The target is a phosphotyrosine protein phosphatase I domain-containing protein from Chlorobiales.

Target sequence: MKRSILFLCTANAIRSQIAHALLESLSADFVVYSAGVTPVRTIDKLTFQTLREIGVDISSHRTSDIEEFRHVTLDILITMSATAYRDCPRWLYENEQLICGHWGFEDISGRGAARFRELRDHIMLHLRAFLAEYRPELSRDELAALVRKFTR

Starting binder sequence: MLSEEDRRLKEDLERRFAQADQADGVDLFFKVRRRNLTEQQSRILLEQLDKFEAEQERRRREEERRRR

Computed backbone of the complex, before any changes:
């Protein structure tokens, strides 16, 4: 059975959307979600553009509030901004079975396409390195250690 | 004014965060936050996290300068 992973950032317009899209494109081993602690209404246009440049289409994605996931069984939570892990709701961190990690990336809101491409490529590299060590057969404790190993 | 219990929590967190790298600090935060904290204890935790994150950002910027 596939493991579920949720990428959580502040607005769900850039970082978590990129991670969501790239992991889906790189691996069939996960059910992937993304959300924000204070989501904005729409995904950033440069997020769409820079993913499309590498053949990744997220026209079906939308921003989501983390509160929408109260009844979704999650295996892994990855926070991508300090605000996300600081302000994540109590019901999420009280789940002792949830593997929590923090893979922090810069907030590039308002920056140009070159910065978005750099962020996309950095997230891609991080995900590929994680996937090179990931196996579906990992125990929960081994997976937790792997997720923690990739903290940034 | 902090209670004795709350002052001990603050001092313990200050010590543990000061010794932590990013991964240890995030792990510490989630472990402590899972406890049944009072509102004041939650504020103490968040204040210590803010200090920790500021220090981690300072260290990252210094590391980047050395690699140039």
């Amino acid at each position: 059975m596939k493991r579920s992973i949720l990428f959580l950032c502040t607005a769900n317009a850039i970082r978590s959307q990129i991670a969501h899209a790239l992991l889906e494109s790189l691996s069939a081993d996960f059910v992937v979600y993304s959300a924000g602690v204070t989501p904005v209404r729409t995904i950033d246009k440069l997020t769409f553009q820079t993913l499309r440049e590498i053949g990744v289409d997220i026209s079906s994605h939308r921003t989501s509030d983390i509160e929408e996931f109260r009844h979704v069984t999650l295996d892994i939570l990855i926070t991508m901004s300090a605000t996300a892990y600081r302000d994540c709701p109590r019901w999420l961190y009280e789940n002792e079975q949830l593997i929590c990690g923090h893979w922090g990336f810069e907030d590039i809101s308002g920056r140009g396409a070159a910065r978005f491409r750099e962020l996309r490529d950095h997230i891609m590299l991080h995900l590929r390195a994680f996937l090179a060590e990931y196996r579906p057969e990992l125990s929960r404790d081994e997976l937790a250690a792997l997720v923690r190993k990739f903290t940034r | 004014m902090l209670s004795e219990e709350d002052r001990r929590l603050k001092e313990d967190l200050e010590r543990r965060f000061a010794q932590a790298d990013q991964a240890d600090g995030v792990d510490l935060f989630f472990k402590v936050r899972r406890r049944n904290l009072t509102e004041q204890q939650s504020r103490i935790l968040l204040e210590q996290l803010d200090k920790f994150e500021a220090e981690q950002e300072r260290r990252r910027r210094e590391e980047e300068r050395r690699r140039r």

All structures and effects described here are predictions from a structural model, and none has been verified by measurement.

Swap in F30Y/L49K and the binder is predicted to end up much weaker than the starting design, our first reference. In that design, F30 rests against target Y85, Y93 and C100, and L49 against target Y85 and R86. The variant cannot be placed reliably on the target. Both substitutions bring polar groups into nonpolar contacts, and the lysine may also be repelled by R86, but their effects cannot be separated.

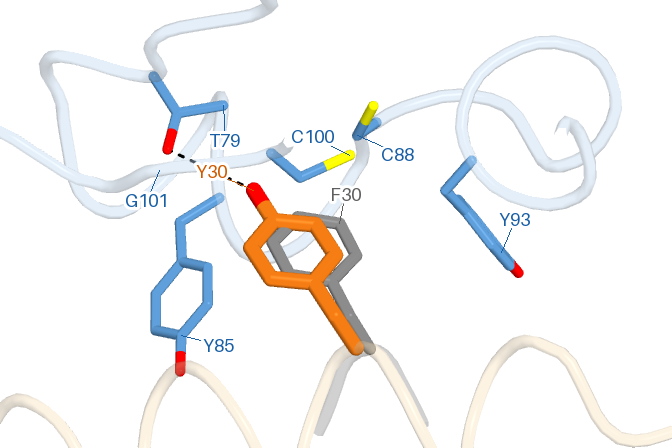
F30Y, with the old side chain in gray, the new one in orange, and target residues including Y85, Y93 and C100 in blue. In every panel, a dashed line is a polar contact in that particular model; the discussion ignores those that don't recur across predictions.

Swapped into the reference, F29L severely impairs predicted binding. F29, on the binder's second helix, lies against target Y85, and with leucine the binding arrangement becomes uncertain. Since leucine is also hydrophobic, the size or flat face of the ring probably matters.

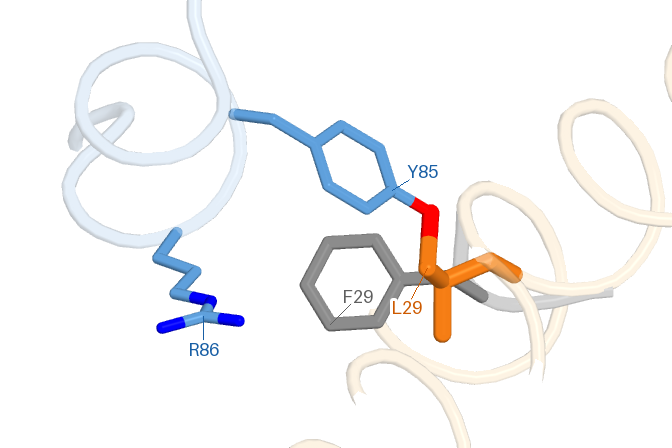
F29L beside target Y85 and R86.

Variant Q22D, modelled against the target, shows essentially no change in affinity. The aspartate keeps the glutamine's contact with target T151 and adds one with R152, while binder R34 gains a backbone hydrogen bond to target R90. New contacts do not always bring a benefit, and the reference keeps Q22.

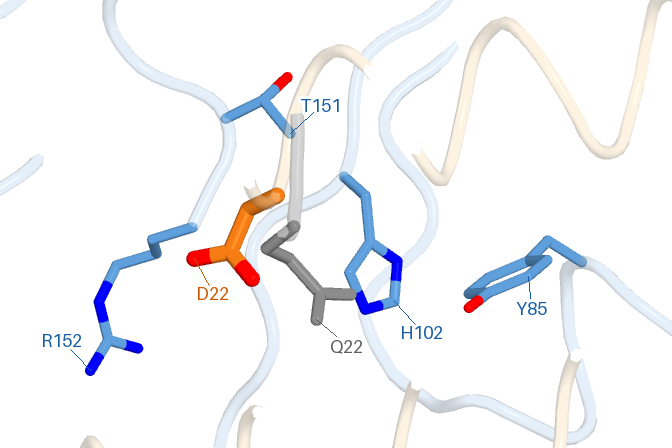
Q22D with target Y85, H102, T151 and R152.

From what the model says, R34Q likely diminishes binding. R34 lies along target Y93 and hydrogen-bonds to its backbone, whereas the variant has no dependable bound structure. Glutamine can also donate hydrogen bonds, but may be too short to do both jobs.

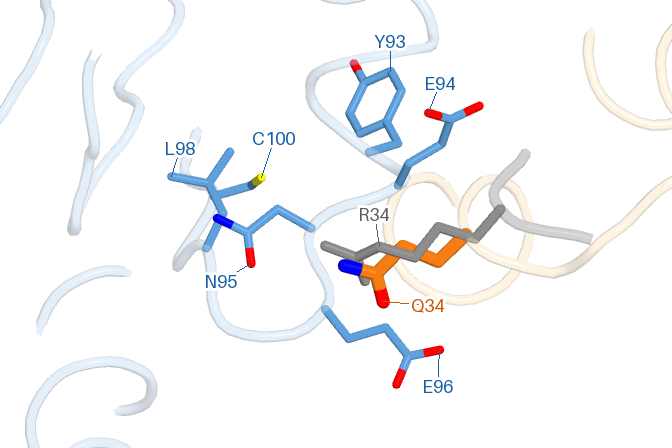
R34Q near target Y93, E94 and E96.

Computed for N36P: far weaker binding to the target. N36 sits in a binder loop and only grazes target R90, yet the model cannot settle on a placement for the variant. So slight a contact hardly explains the loss. Proline restricts the backbone and may distort the loop after the second helix.

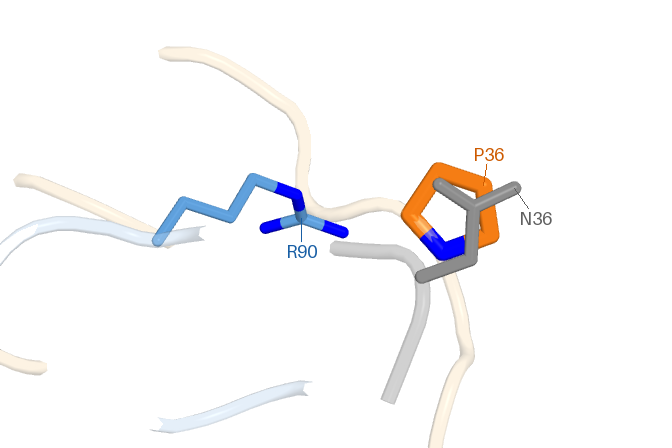
N36P near target R90, with the variant laid onto the earlier design's pose.

Put in A23D and the expected result is a much weaker binder. A23, on the second helix, nestles against target R148 and T151. An aspartate might seem a natural partner for the arginine, but no convincing complex emerges. The spot probably has little room for a larger, charged group.

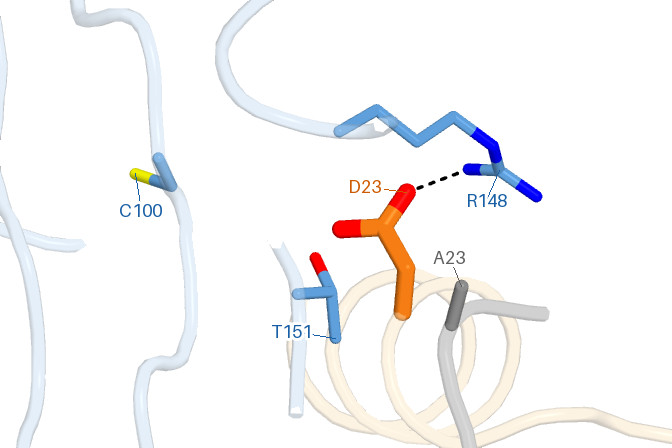
A23D with target C100, R148 and T151.

Introduced into the reference, R33N/L49M impairs modelled binding. Binder R33 hydrogen-bonds to the backbone of target Y85 and R86 and leans on Y93, while L49 covers Y85 and R86. The variant's position on the target is unresolved. Asparagine may lack the reach, or methionine may fit less well than leucine, and either could account for the loss.

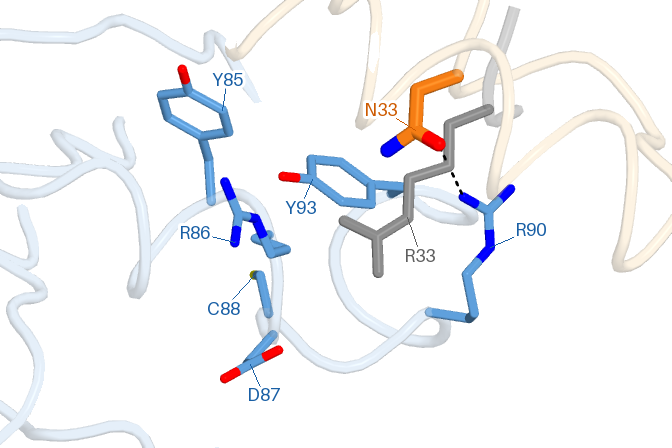
R33N with target Y85, R86 and Y93.

Variant F30I shows a loss in predicted affinity. The contacts of F30 with target Y85, Y93 and C100 give way to an uncertain interface. A shorter, branched side chain probably cannot fill the space between these residues as the phenyl ring does.

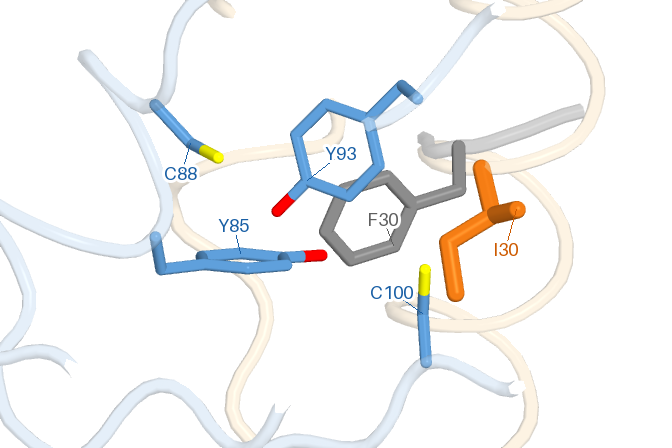
F30I among target Y85, C88, Y93 and C100.

According to the model, D12N/Q22M likely enhances binding by a large margin. Position 12, on the first helix, has no lasting target contact before or after. M22 keeps the contact with target T151 and extends to the rings of Y85 and H102, which suit a flexible, nonpolar side chain. Binder R34 also gains a backbone hydrogen bond to target R90, and binder E53 a salt bridge with target R86. The contacts point toward methionine, though neither substitution is tested alone. Both enter the new reference.

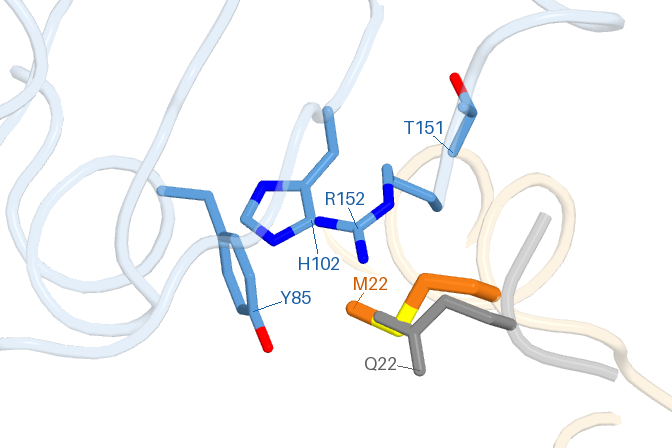
Q22M with target Y85, H102, T151 and R152.

Computed for R34Y: much weaker binding. In the current reference, R34 forms hydrogen bonds with target R90 and Y93 and lies against Y93 and E96. With tyrosine, the model finds no trustworthy fit. Like the glutamine result, this suggests a need for a long, flexible side chain, perhaps with a positive charge near E96.

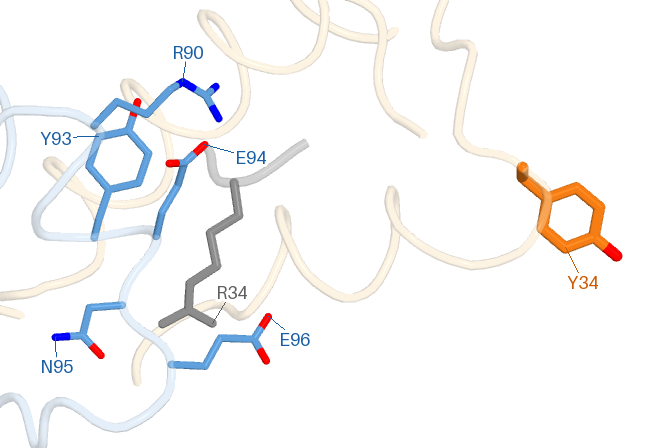
R34Y near target R90, Y93 and E96, with the variant laid onto the earlier design's pose.

Swap in M22S and the binder is predicted to end up far weaker. Serine is probably too small and polar to span target Y85, H102 and T151 as methionine does, and the complex becomes poorly defined. Because N12 is still present, this supports an important role for M22.

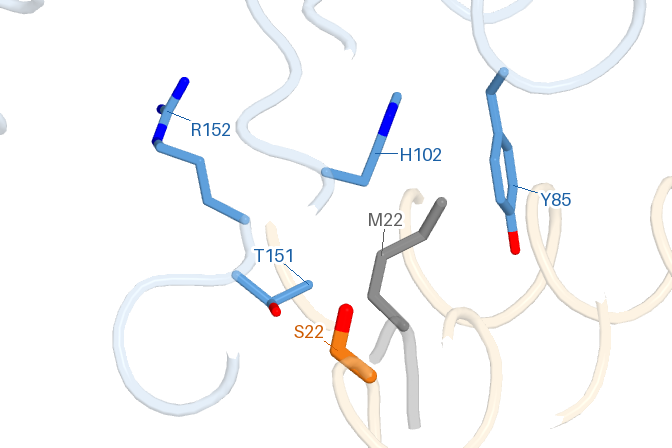
M22S with target Y85, H102 and T151.

Placed in the reference, R33V sharply impairs predicted binding. Valine still touches target Y93, but the hydrogen bonds from position 33 to target R86 and R90 disappear. Binder M22 also loses target T151, and binder R34 loses target R90 and E96. The arginine's polar bonds seem to help seat the whole helix.

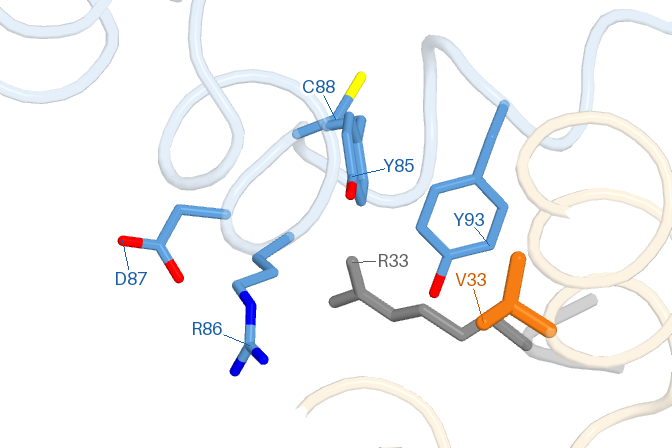
R33V with target Y85, R86 and Y93.

Variant L46Y shows a gain in computed affinity. L46, on the third helix, merely brushes target R86. Tyrosine lies against that arginine and hydrogen-bonds to its backbone, so its larger ring and hydroxyl plausibly turn a marginal contact into a useful one. Y46 joins the reference.

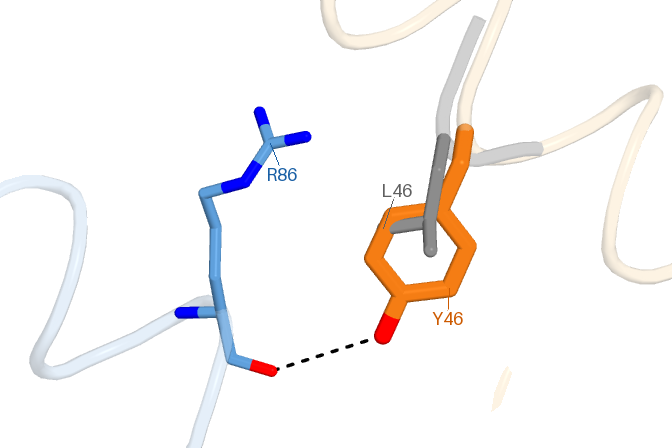
L46Y beside target R86.

From what the model says, Q48E likely has little or no effect on binding. Although it is on the same helix as Y46, position 48 makes no stable target contact with either side chain, so the new charge has no evident partner. The reference retains Q48.

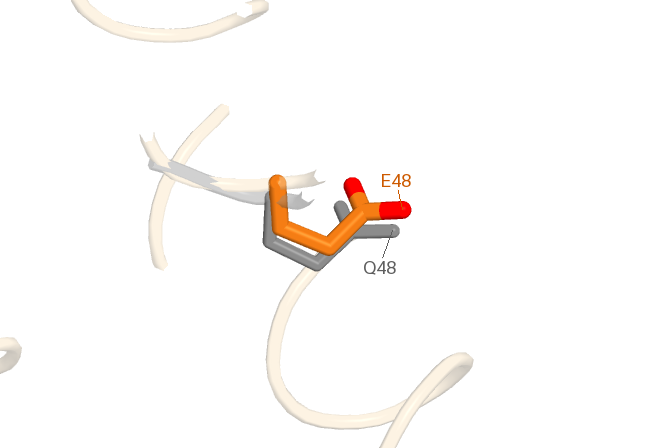
Q48E, with no target residue close enough to be drawn.

Computed for M22K: far weaker binding to the target. M22 now touches target Y85, H102, T151 and R152, of which lysine keeps only T151. Binder F30 loses target C100, and new hydrogen bonds from binder R33 to target C88 and Y93 do not compensate. Lysine has the length, but its charged tip probably suits neither the rings nor the nearby R152.

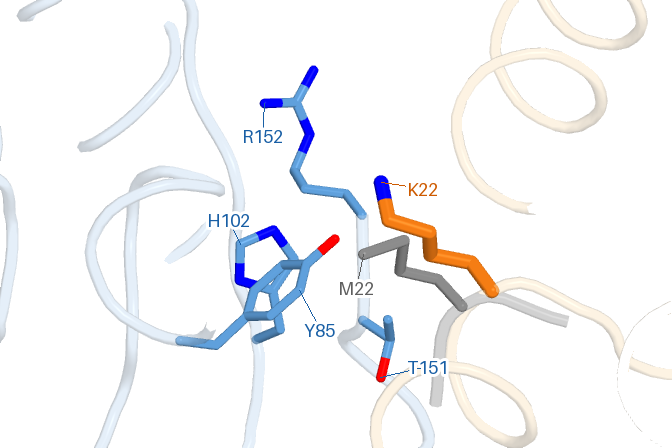
M22K with target Y85, H102, T151 and R152.

Put in V26L and the expected result is a stronger binder. In the reference, V26 on the second helix touches only target Y85. Leucine keeps that contact and reaches C100 and G101 on a target strand, apparently filling spare room. On the third helix, binder R60 gains contacts with target G104 and R152, and binder E64 forms a salt bridge with R152. L26 is carried forward.

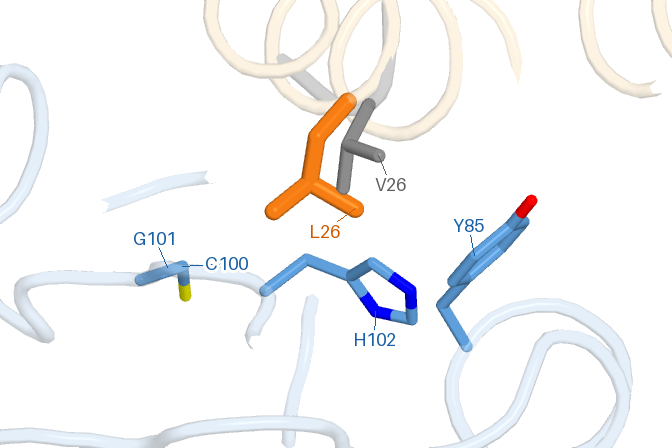
V26L with target Y85, C100, G101 and H102.

Swapped into the reference, D21N/D24F greatly impairs predicted binding. Binder D21, in a loop, only skims target R148, while D24 forms a salt bridge with it. The variant removes both negative charges and cannot be positioned with confidence. The lost salt bridge is a plausible cause, but the phenylalanine's bulk or the loop change could also contribute.

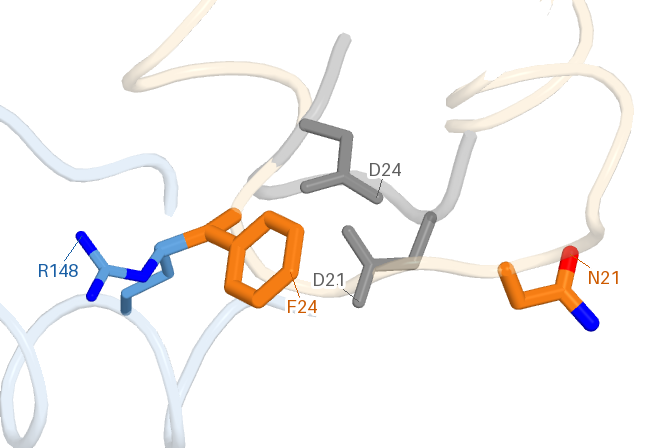
D21N/D24F beside target R148.

The best design overall carries D12N/Q22M/V26L/L46Y. It has a confidently modelled interface and is predicted to bind far more strongly than the starting design.

Final binder sequence: MLSEEDRRLKENLERRFAQADMADGLDLFFKVRRRNLTEQQSRILYEQLDKFEAEQERRRREEERRRR

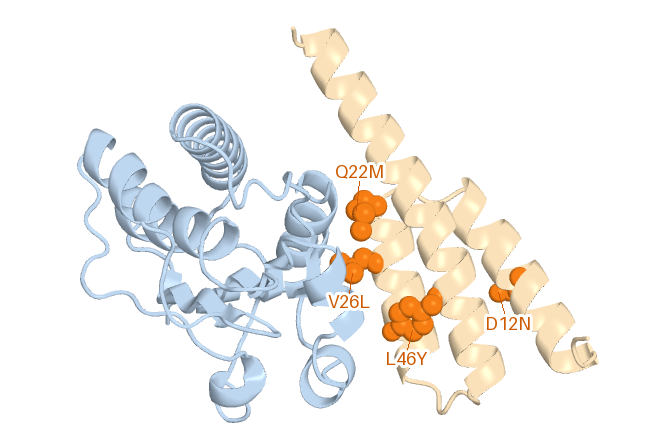
The whole final complex, with the target in pale blue, the binder in pale orange, and side chains that differ from the start as orange spheres.

The predictions favor a nonpolar core on the binder's second helix, built around target Y85 and its neighbors Y93, C100 and H102. That means methionine at 22, leucine at 26 and phenylalanine at 29 and 30, with a small alanine at 23 against target R148 and T151. Next to this core, they favor arginine at 33 and 34, long enough to lie along target Y93 and bond to the target's backbone.

On the third helix, the model favors tyrosine at 46 against target R86, beside the existing L49. The final design also pairs acidic side chains with target arginines: D24 and D27 with R148, D50 and E53 with R86, and E64 with R152. None of these acids, nor L49, is varied alone, so their individual value is less certain.

The predictions argue against serine or lysine at 22, aspartate at 23, aliphatic replacements for the rings at 29 and 30, shorter or aromatic stand-ins for the arginine pair, proline at 36, and removing the acids at 21 and 24 together. The modelled gains come with side chains that reach more of the neighboring target surface while these core contacts stay in place.